Shaping a minibinder against ribosome-binding factor A

The target is ribosome-binding factor A from Bdellovibrionales, a bacterial protein that helps the small ribosomal subunit mature.

The target sequence is: MTESHRVARIERELYQLVSEFLQYQMPEVLPAFVSVTATEVSPDLKHGRVYFRLVGDKETCAETEAALSEYRKDFQNHVAKNLKTKFCPVLKFLFGRVDQLDPVDEMLMNLKKGRKS

The starting design, a helical binder of 74 residues, is: MSDKELLEGAKEIVKYFKKYNPEGPEEFKKVFIKFAKDPLSRRAIEKIADSLEDKDYNMAELYAEALEEIIKRR

Backbone model:
Amino acid sequence: MTESHRVARIERELYQLVSEFLQYQMPEVLPAFVSVTATEVSPDLKHGRVYFRLVGDKETCAETEAALSEYRKDFQNHVAKNLKTKFCPVLKFLFGRVDQLDPVDEMLMNLKKGRKS
Amino acid sequence: MSDKELLEGAKEIVKYFKKYNPEGPEEFKKVFIKFAKDPLSRRAIEKIADSLEDKDYNMAELYAEALEEIIKRR
Repeated sequence: MTESHRVARIERELYQLVSEFLQYQMPEVLPAFVSVTATEVSPDLKHGRVYFRLVGDKETCAETEAALSEYRKDFQNHVAKNLKTKFCPVLKFLFGRVDQLDPVDEMLMNLKKGRKS
Repeated sequence: MSDKELLEGAKEIVKYFKKYNPEGPEEFKKVFIKFAKDPLSRRAIEKIADSLEDKDYNMAELYAEALEEIIKRR
């Protein structure tokens, strides 16, 4: 297997593992809606980037970003446990905010708040 | 197309894209936007289509829920 194919495979595995943790393993409900939109792994496999998209107002996105950062070690451990490599890339989180909400986004946020109650 | 059929169709399209990861969600948008009866429903359909284009099926499902609520509150 060529080195470029190896990096691409590890990027796909990283994407799958972080998405699984976000959706099924998070210890708390995040205030914003969160998706993993991309993952990147450096050619030397030492570093990984996880790109999150957040949908919520400014305060809600800030709270969610802080929560994700607080659980970064848990994401790192989940990936390290399940990624089949000699070394696990050290993960860095990058956040893209959709915090200029239109009326549909506001309705979605209101539904989420109602579900918390 | 009725509101019920519009909603059911949108939900089925999101399920289809999630299962098969196909190309071209623009066709969904073209077909379904004609049957949106208000600007908010139209915008929700646009959001579903944009999410499918980005392959963000979690958000596509959530915008389908928003469409359901929009129709319900009408």

The target's site has two parts. A helix presents Pro103, Val104, Met107, Leu108 and Leu111, with acidic Asp102 and Asp105 near its start, while strands supply Phe33, Val34, Ser35, Arg53 and Val55. All structures here are computed, so every effect on binding is a prediction. Each variant is built from, and compared with, the best design so far. Changed residues always belong to the binder, and the partners they touch belong to the target.

The first variant changes alanine 66 to leucine, in the binder's fourth helix, where the alanine rests against Leu108. The model says this weakens the interface. No reliable bound structure emerges, and the larger side chain may simply lack room.

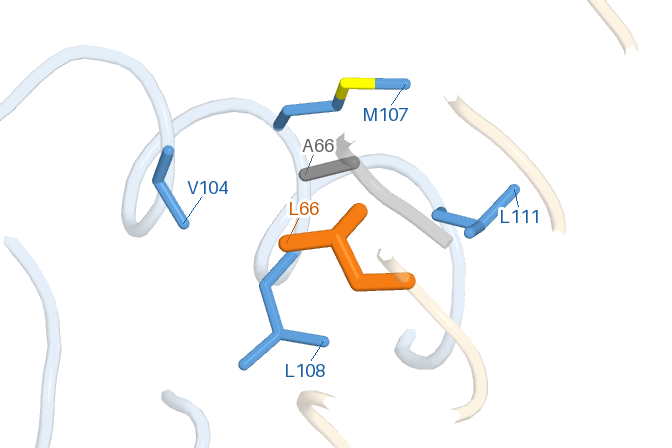
Alanine 66 to leucine near Met107 and Leu108, with the old side chain gray, the new one orange and target residues blue. In every panel, a dashed line is a polar contact in that particular model; some don't hold up in repeat predictions, and the text doesn't count them.

In the same helix, one variant combines methionine 59 to leucine, tyrosine 63 to asparagine and glutamate 69 to isoleucine. Met59 touches Phe33 and Val55, Tyr63 covers Val104 and Leu108 and hydrogen-bonds to Asp105, and Glu69 lies against Met107 and Leu111. The combination is likely a major setback. The binder cannot be placed with confidence, and although losing the tyrosine ring is a plausible cause, no change is isolated.

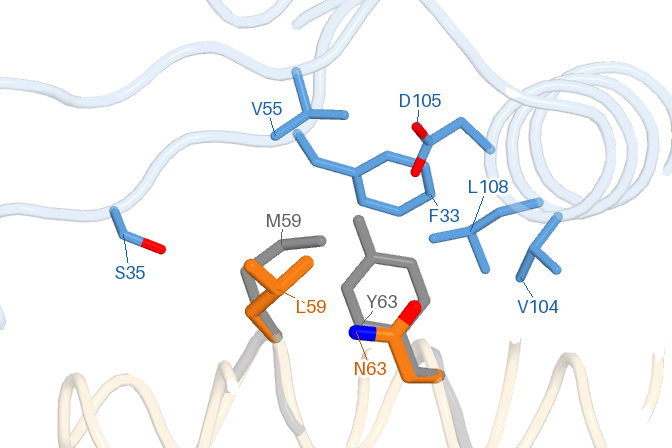
Tyrosine 63 to asparagine and methionine 59 to leucine, laid onto the earlier pose near Phe33, Val104 and Asp105.

Lysine 47 to leucine replaces a third-helix residue that forms salt bridges with Asp102 and Asp105. With it, the binder is predicted to bind less tightly. Its placement becomes uncertain, probably because leucine offers the acidic pair no opposite charge.

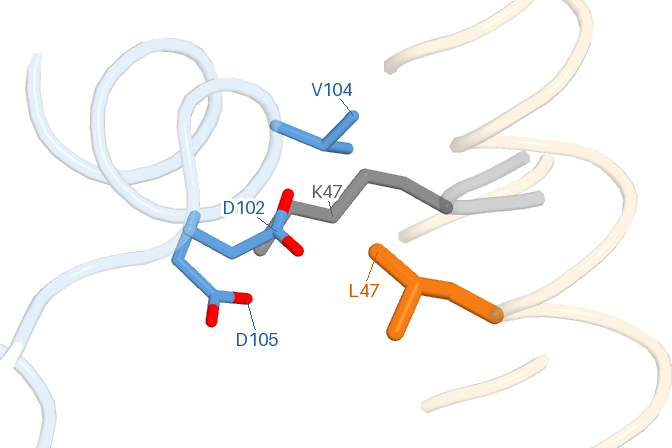
Lysine 47 to leucine beside Asp102, Val104 and Asp105.

Around the loop joining these helices come aspartate 54 to asparagine, aspartate 56 to phenylalanine and asparagine 58 to aspartate. Both aspartates pair with Arg53, Asp56 also hydrogen-bonds to Ser35, and Asn58 grazes that serine. The model predicts a weaker interface. It offers no dependable pose, though phenylalanine's side chain could not keep the hydrogen bond.

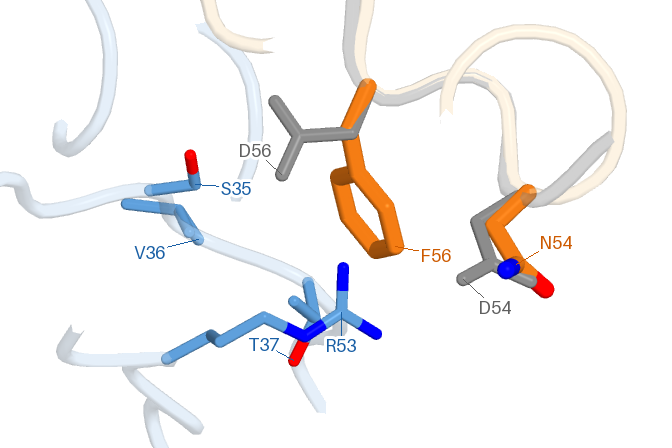
Aspartate 56 to phenylalanine and aspartate 54 to asparagine, laid onto the earlier pose near Ser35 and Arg53.

Aspartate 56 to threonine, tyrosine 63 to lysine and alanine 66 to tryptophan together alter contacts with Ser35 and Arg53 on the strands and Val104, Asp105 and Leu108 on the helix. This is likely a large step backward. No trustworthy complex forms, and crowding at position 66 is only one possible reason.

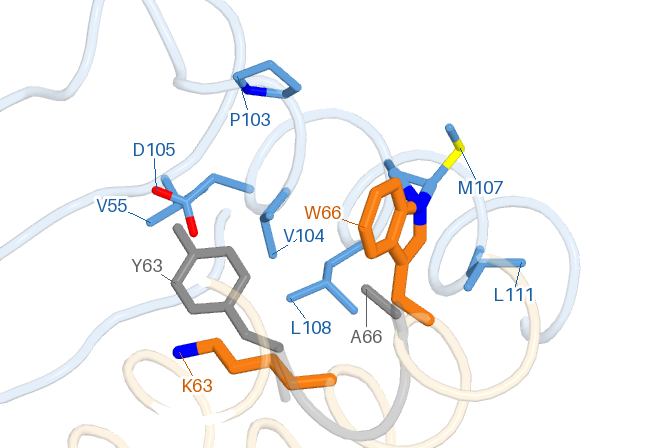
Alanine 66 to tryptophan and tyrosine 63 to lysine near Val104, Asp105 and Leu108.

Aspartate 56 to asparagine, made alone, keeps the shape of the residue touching Ser35 and Arg53 but removes its charge. The binder is expected to hold the target less tightly. Its pose is unresolved, suggesting that the carboxylate matters, whether for these partners or for the loop's shape.

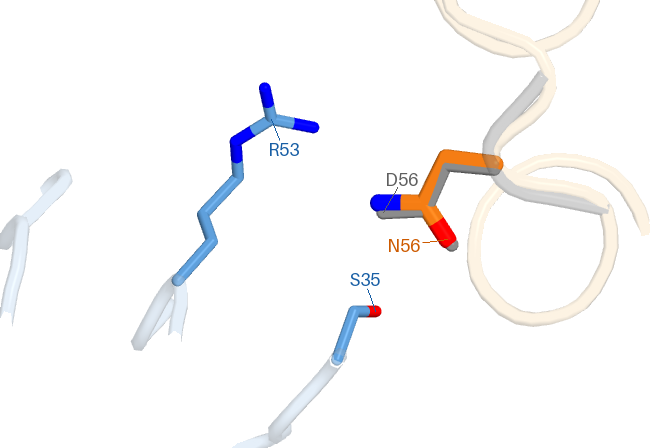
Aspartate 56 to asparagine, laid onto the earlier pose beside Ser35 and Arg53.

In the third helix, arginine 43 to leucine replaces a residue that pairs with Asp102 and leans on Val104. The model says the interface strengthens. Leu43 packs against both residues, and the binder's Lys47 now packs against Asp102 while keeping its salt bridges. With lysine supplying the charge, a compact nonpolar neighbor probably suits Val104 better. The change is carried forward.

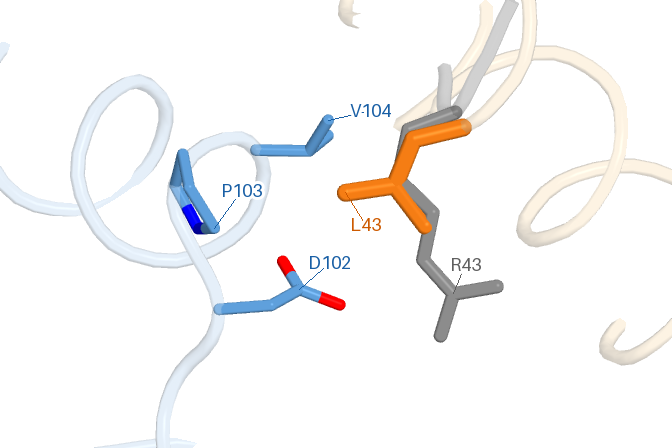
Arginine 43 to leucine beside Asp102, Pro103 and Val104.

Glutamate 65 to alanine removes a fourth-helix salt bridge to Arg115. It is likely a wash and is not kept. Ala65 has no lasting contact, while the binder's Asn58 gains a hydrogen bond to the backbone of the target's Val34. The lost pair, near the target's chain end, probably contributes little.

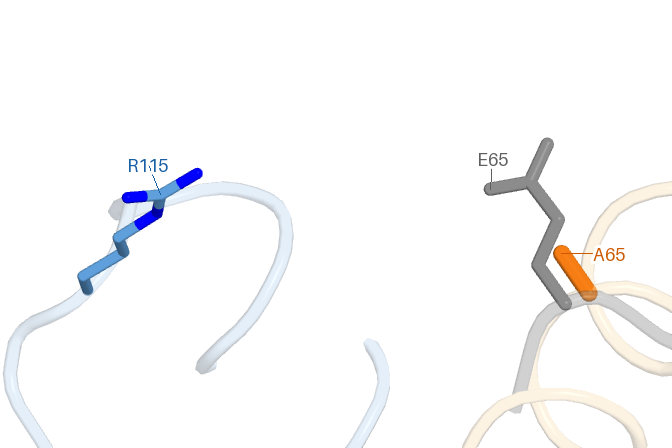
Glutamate 65 to alanine near Arg115.

With leucine 43 to asparagine, at the residue packed against Asp102 and Val104, the binder is predicted to bind less tightly. Asn43 hydrogen-bonds to Asp102 and still touches Val104. Both polar residues tried here thus trail leucine, suggesting that nonpolar packing is worth more than a polar bond.

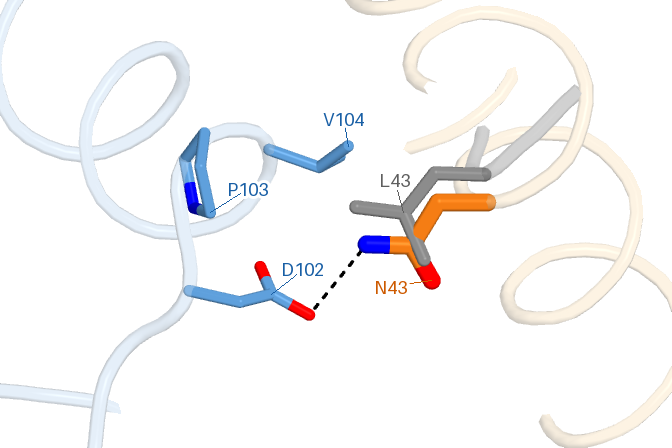
Leucine 43 to asparagine beside Asp102, Pro103 and Val104.

Another variant joins leucine 40 to tyrosine, tyrosine 63 to arginine and glutamate 69 to lysine. The original residues line the target's helix, Leu40 on Pro103 and Val104, Tyr63 on Val104, Asp105 and Leu108, and Glu69 on Met107 and Leu111. The model predicts a much weaker interface. No credible pose remains, perhaps because so much packing is disturbed at once.

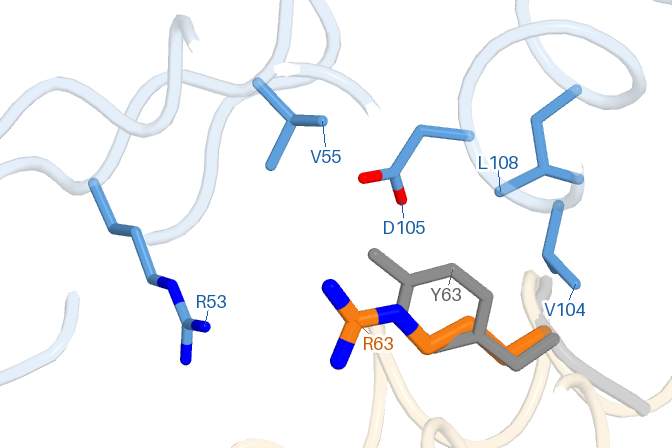
Tyrosine 63 to arginine, laid onto the earlier pose near Val104, Asp105 and Leu108.

Alanine 44 to serine, lysine 55 to isoleucine and tyrosine 63 to leucine come next. Ala44 touches Val104, Lys55 only brushes Tyr15, and Tyr63 makes its usual helix contacts. The set is likely a severe setback, and the pose is again uncertain. Every variant lacking Tyr63 fares badly, which hints that its ring and hydroxyl matter, but each carries other changes too.

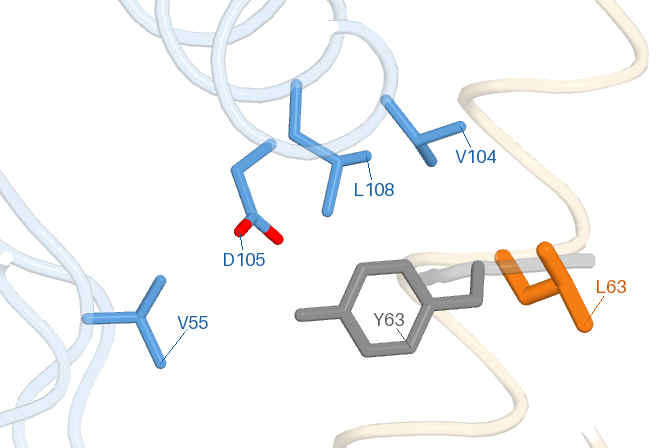
Tyrosine 63 to leucine, laid onto the earlier pose near Val104, Asp105 and Leu108.

Aspartate 54 to arginine reverses the charge of a residue paired with Arg53, at the end of the third helix. The binder is predicted to bind more tightly, and the change is kept. Arg54 packs against Arg53 despite their like charges, while the binder's Asp56 loses its bridge to Arg53 and Met59 loses touch with Val55. Arginines can stack their flat ends, but these contacts do not clearly explain the gain.

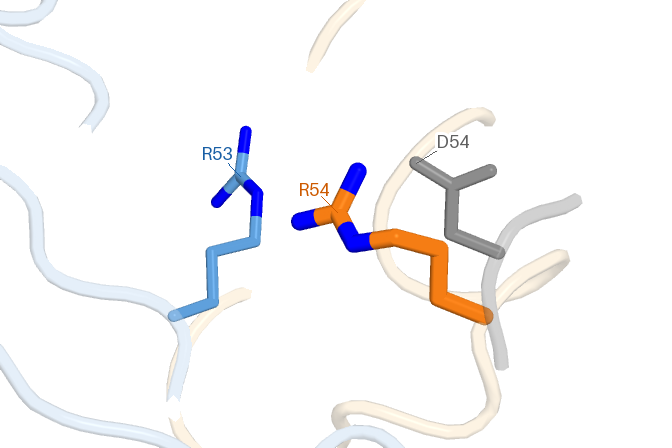
Aspartate 54 to arginine beside Arg53.

Methionine 59 to phenylalanine enlarges a residue that now touches only Phe33. The model says the interface holds about level, so the change is set aside. The ring reaches Phe33, Val34, Ser35, Arg53 and Val55, but the binder's Ala44 leaves Val104. Broader contact on the strands may be offset along the helix.

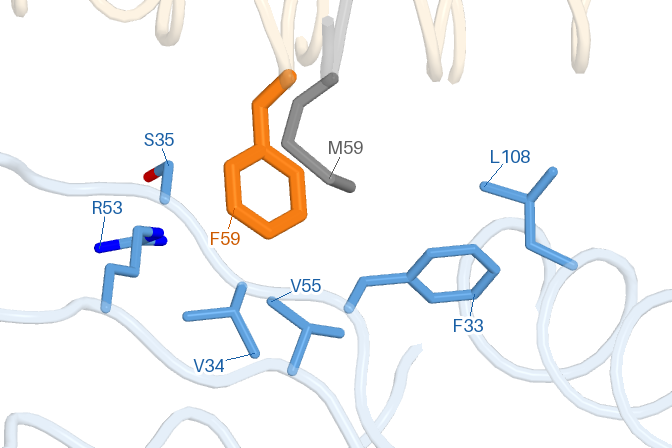
Methionine 59 to phenylalanine among Phe33, Val34, Ser35, Arg53 and Val55.

Lysine 47 to arginine preserves the charge of a residue that bridges Asp102 and Asp105 and packs against Asp102 and Val104. It is likely a major setback, with no convincing placement of the binder. Since leucine also loses here, the position seems to need both a positive charge and lysine's slender shape.

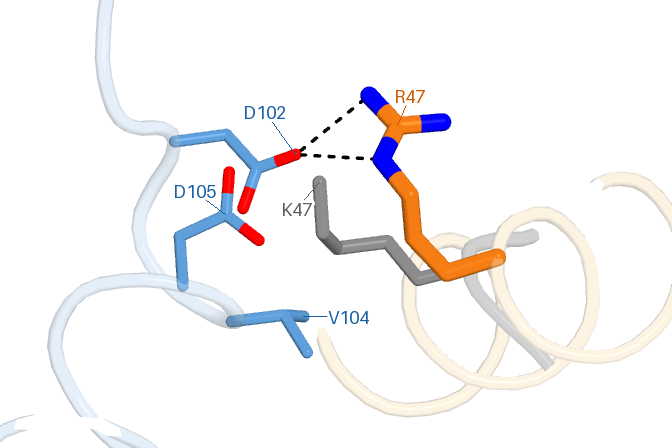
Lysine 47 to arginine beside Asp102, Val104 and Asp105.

The next variant combines asparagine 58 to valine, methionine 59 to phenylalanine and leucine 62 to isoleucine. In the best design so far, Asn58 hydrogen-bonds to Gln23, Met59 touches Phe33, and Leu62 touches Phe33 and Leu108. The binder is expected to bind more tightly, and all three changes are carried forward. Val58 packs on Ser35, Phe59 spreads over the strands as before, and Ile62 keeps leucine's partners, while the binder's Ala44 again leaves Val104. Phenylalanine alone makes little difference, so the gain probably involves one or both branched neighbors, perhaps working with the ring.

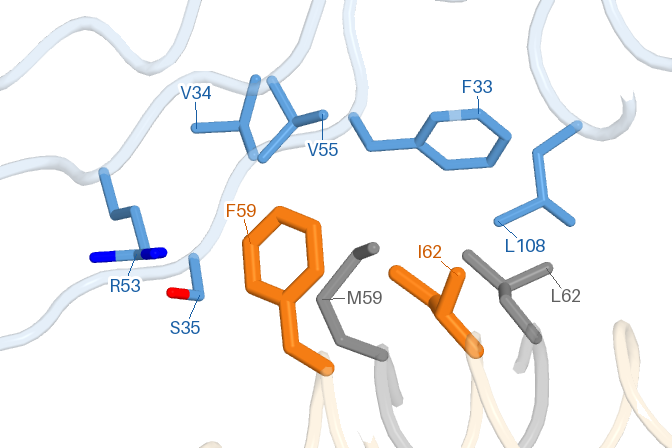
Methionine 59 to phenylalanine and leucine 62 to isoleucine near Phe33, Val55 and Leu108.

Lysine 15 to glutamate alters a first-helix residue with no stable target contact. The model leaves the interface essentially intact, and the change is not adopted. Glutamate makes no contact either, probably lying too far away for its charge to matter.

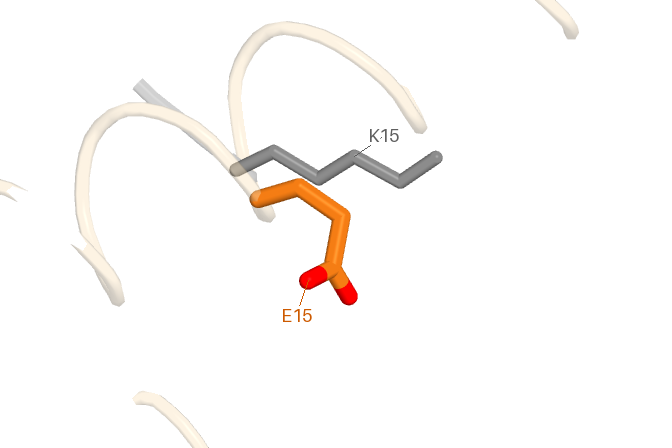
Lysine 15 to glutamate, with no target residue near enough to draw.

Glycine 9 to alanine, phenylalanine 17 to tyrosine and proline 25 to alanine also lie off the interface, in the first helix and the following loop. Together they are likely a wash and are dropped. None reaches the target, and a new contact between the binder's Arg73 and the target's Met107 brings no evident benefit.

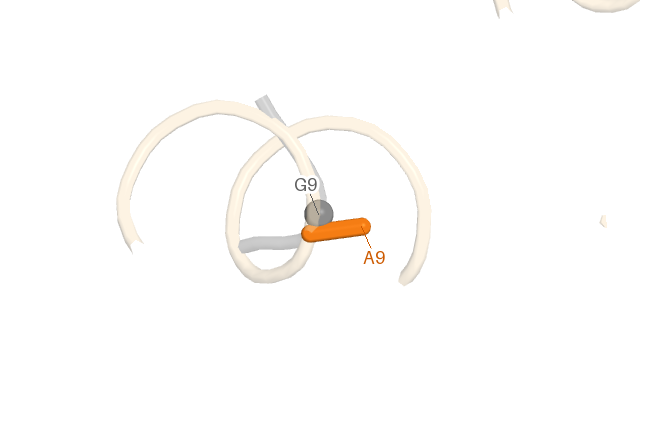
Glycine 9 to alanine, with no target residue near enough to draw.

Alanine 49 to isoleucine, serine 51 to asparagine and leucine 67 to phenylalanine replace residues in the third and fourth helices that make no steady target contact. The binder is predicted to bind less tightly. Yet Asn51 hydrogen-bonds to Arg53, and the binder's Ala44 and Asp56 regain their contacts with Val104 and Arg53. These additions do not explain the loss, though bulkier side chains may strain the binder's own fold.

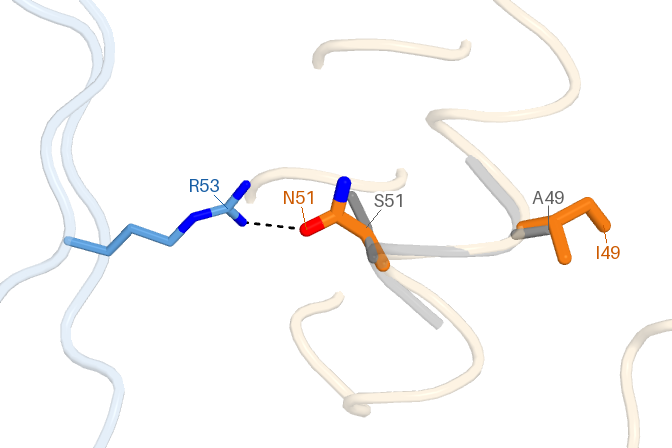
Serine 51 to asparagine and alanine 49 to isoleucine near Arg53.

Phenylalanine 59 to tyrosine, alanine 66 to valine and glutamate 69 to methionine alter the ring lying across the strands, the contact with Leu108, and the cover over Met107 and Leu111. The model says the interface weakens sharply, and it finds no reliable pose. A buried hydroxyl or renewed crowding at position 66 could be responsible, but the effects cannot be separated.

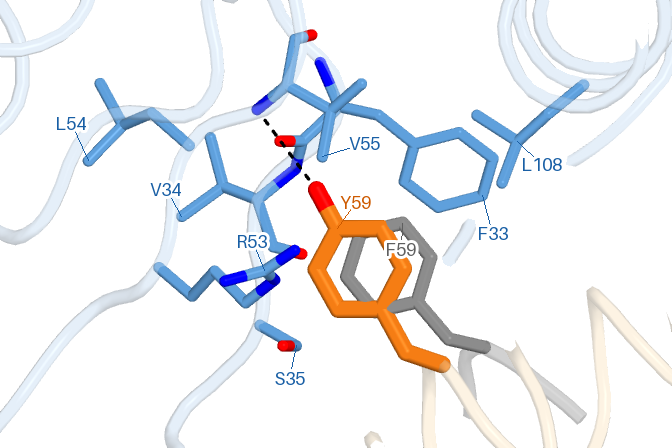
Phenylalanine 59 to tyrosine near Phe33, Ser35, Arg53 and Val55.

The best design overall carries arginine 43 to leucine, aspartate 54 to arginine, asparagine 58 to valine, methionine 59 to phenylalanine and leucine 62 to isoleucine. It is predicted to bind far better than the starting design, with a confidently modeled interface.

Its sequence is: MSDKELLEGAKEIVKYFKKYNPEGPEEFKKVFIKFAKDPLSRLAIEKIADSLERKDYVFAEIYAEALEEIIKRR

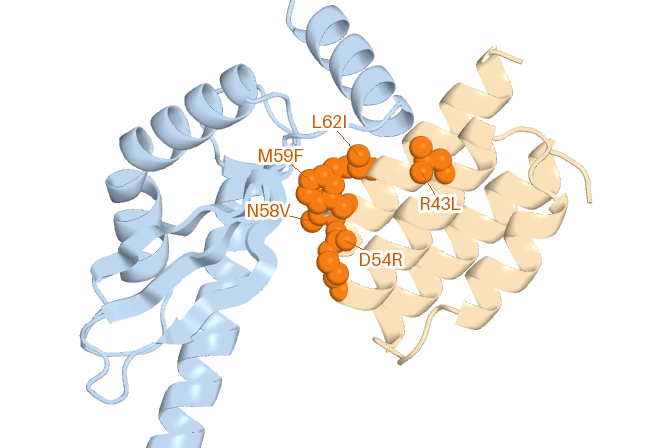
The final complex, with the target pale blue, the binder pale orange and side chains that differ from the start as orange spheres.

Along the target's helix, the predictions favor close nonpolar packing with well-placed polar partners. The binder's Leu40 and Leu43 cover Pro103 and Val104, Lys47 meets Asp102 and Asp105, and Tyr63 both packs and hydrogen-bonds. A small Ala66 suits Leu108, while Glu69 and Ile70 lie against Met107. Over the strands, the predictions favor Val58, Phe59 and Ile62 as a group, Asp56 bonded to the target's Ser35, and arginine over aspartate at position 54.

The computed results argue against a polar residue at binder position 43, leucine or arginine at 47, removing the charge at 56, and added bulk at 66. Replacing Tyr63 also looks risky, though it is never tested alone. The changes tried far from the site bring no predicted gain, and an extra salt bridge or hydrogen bond is no guarantee of one.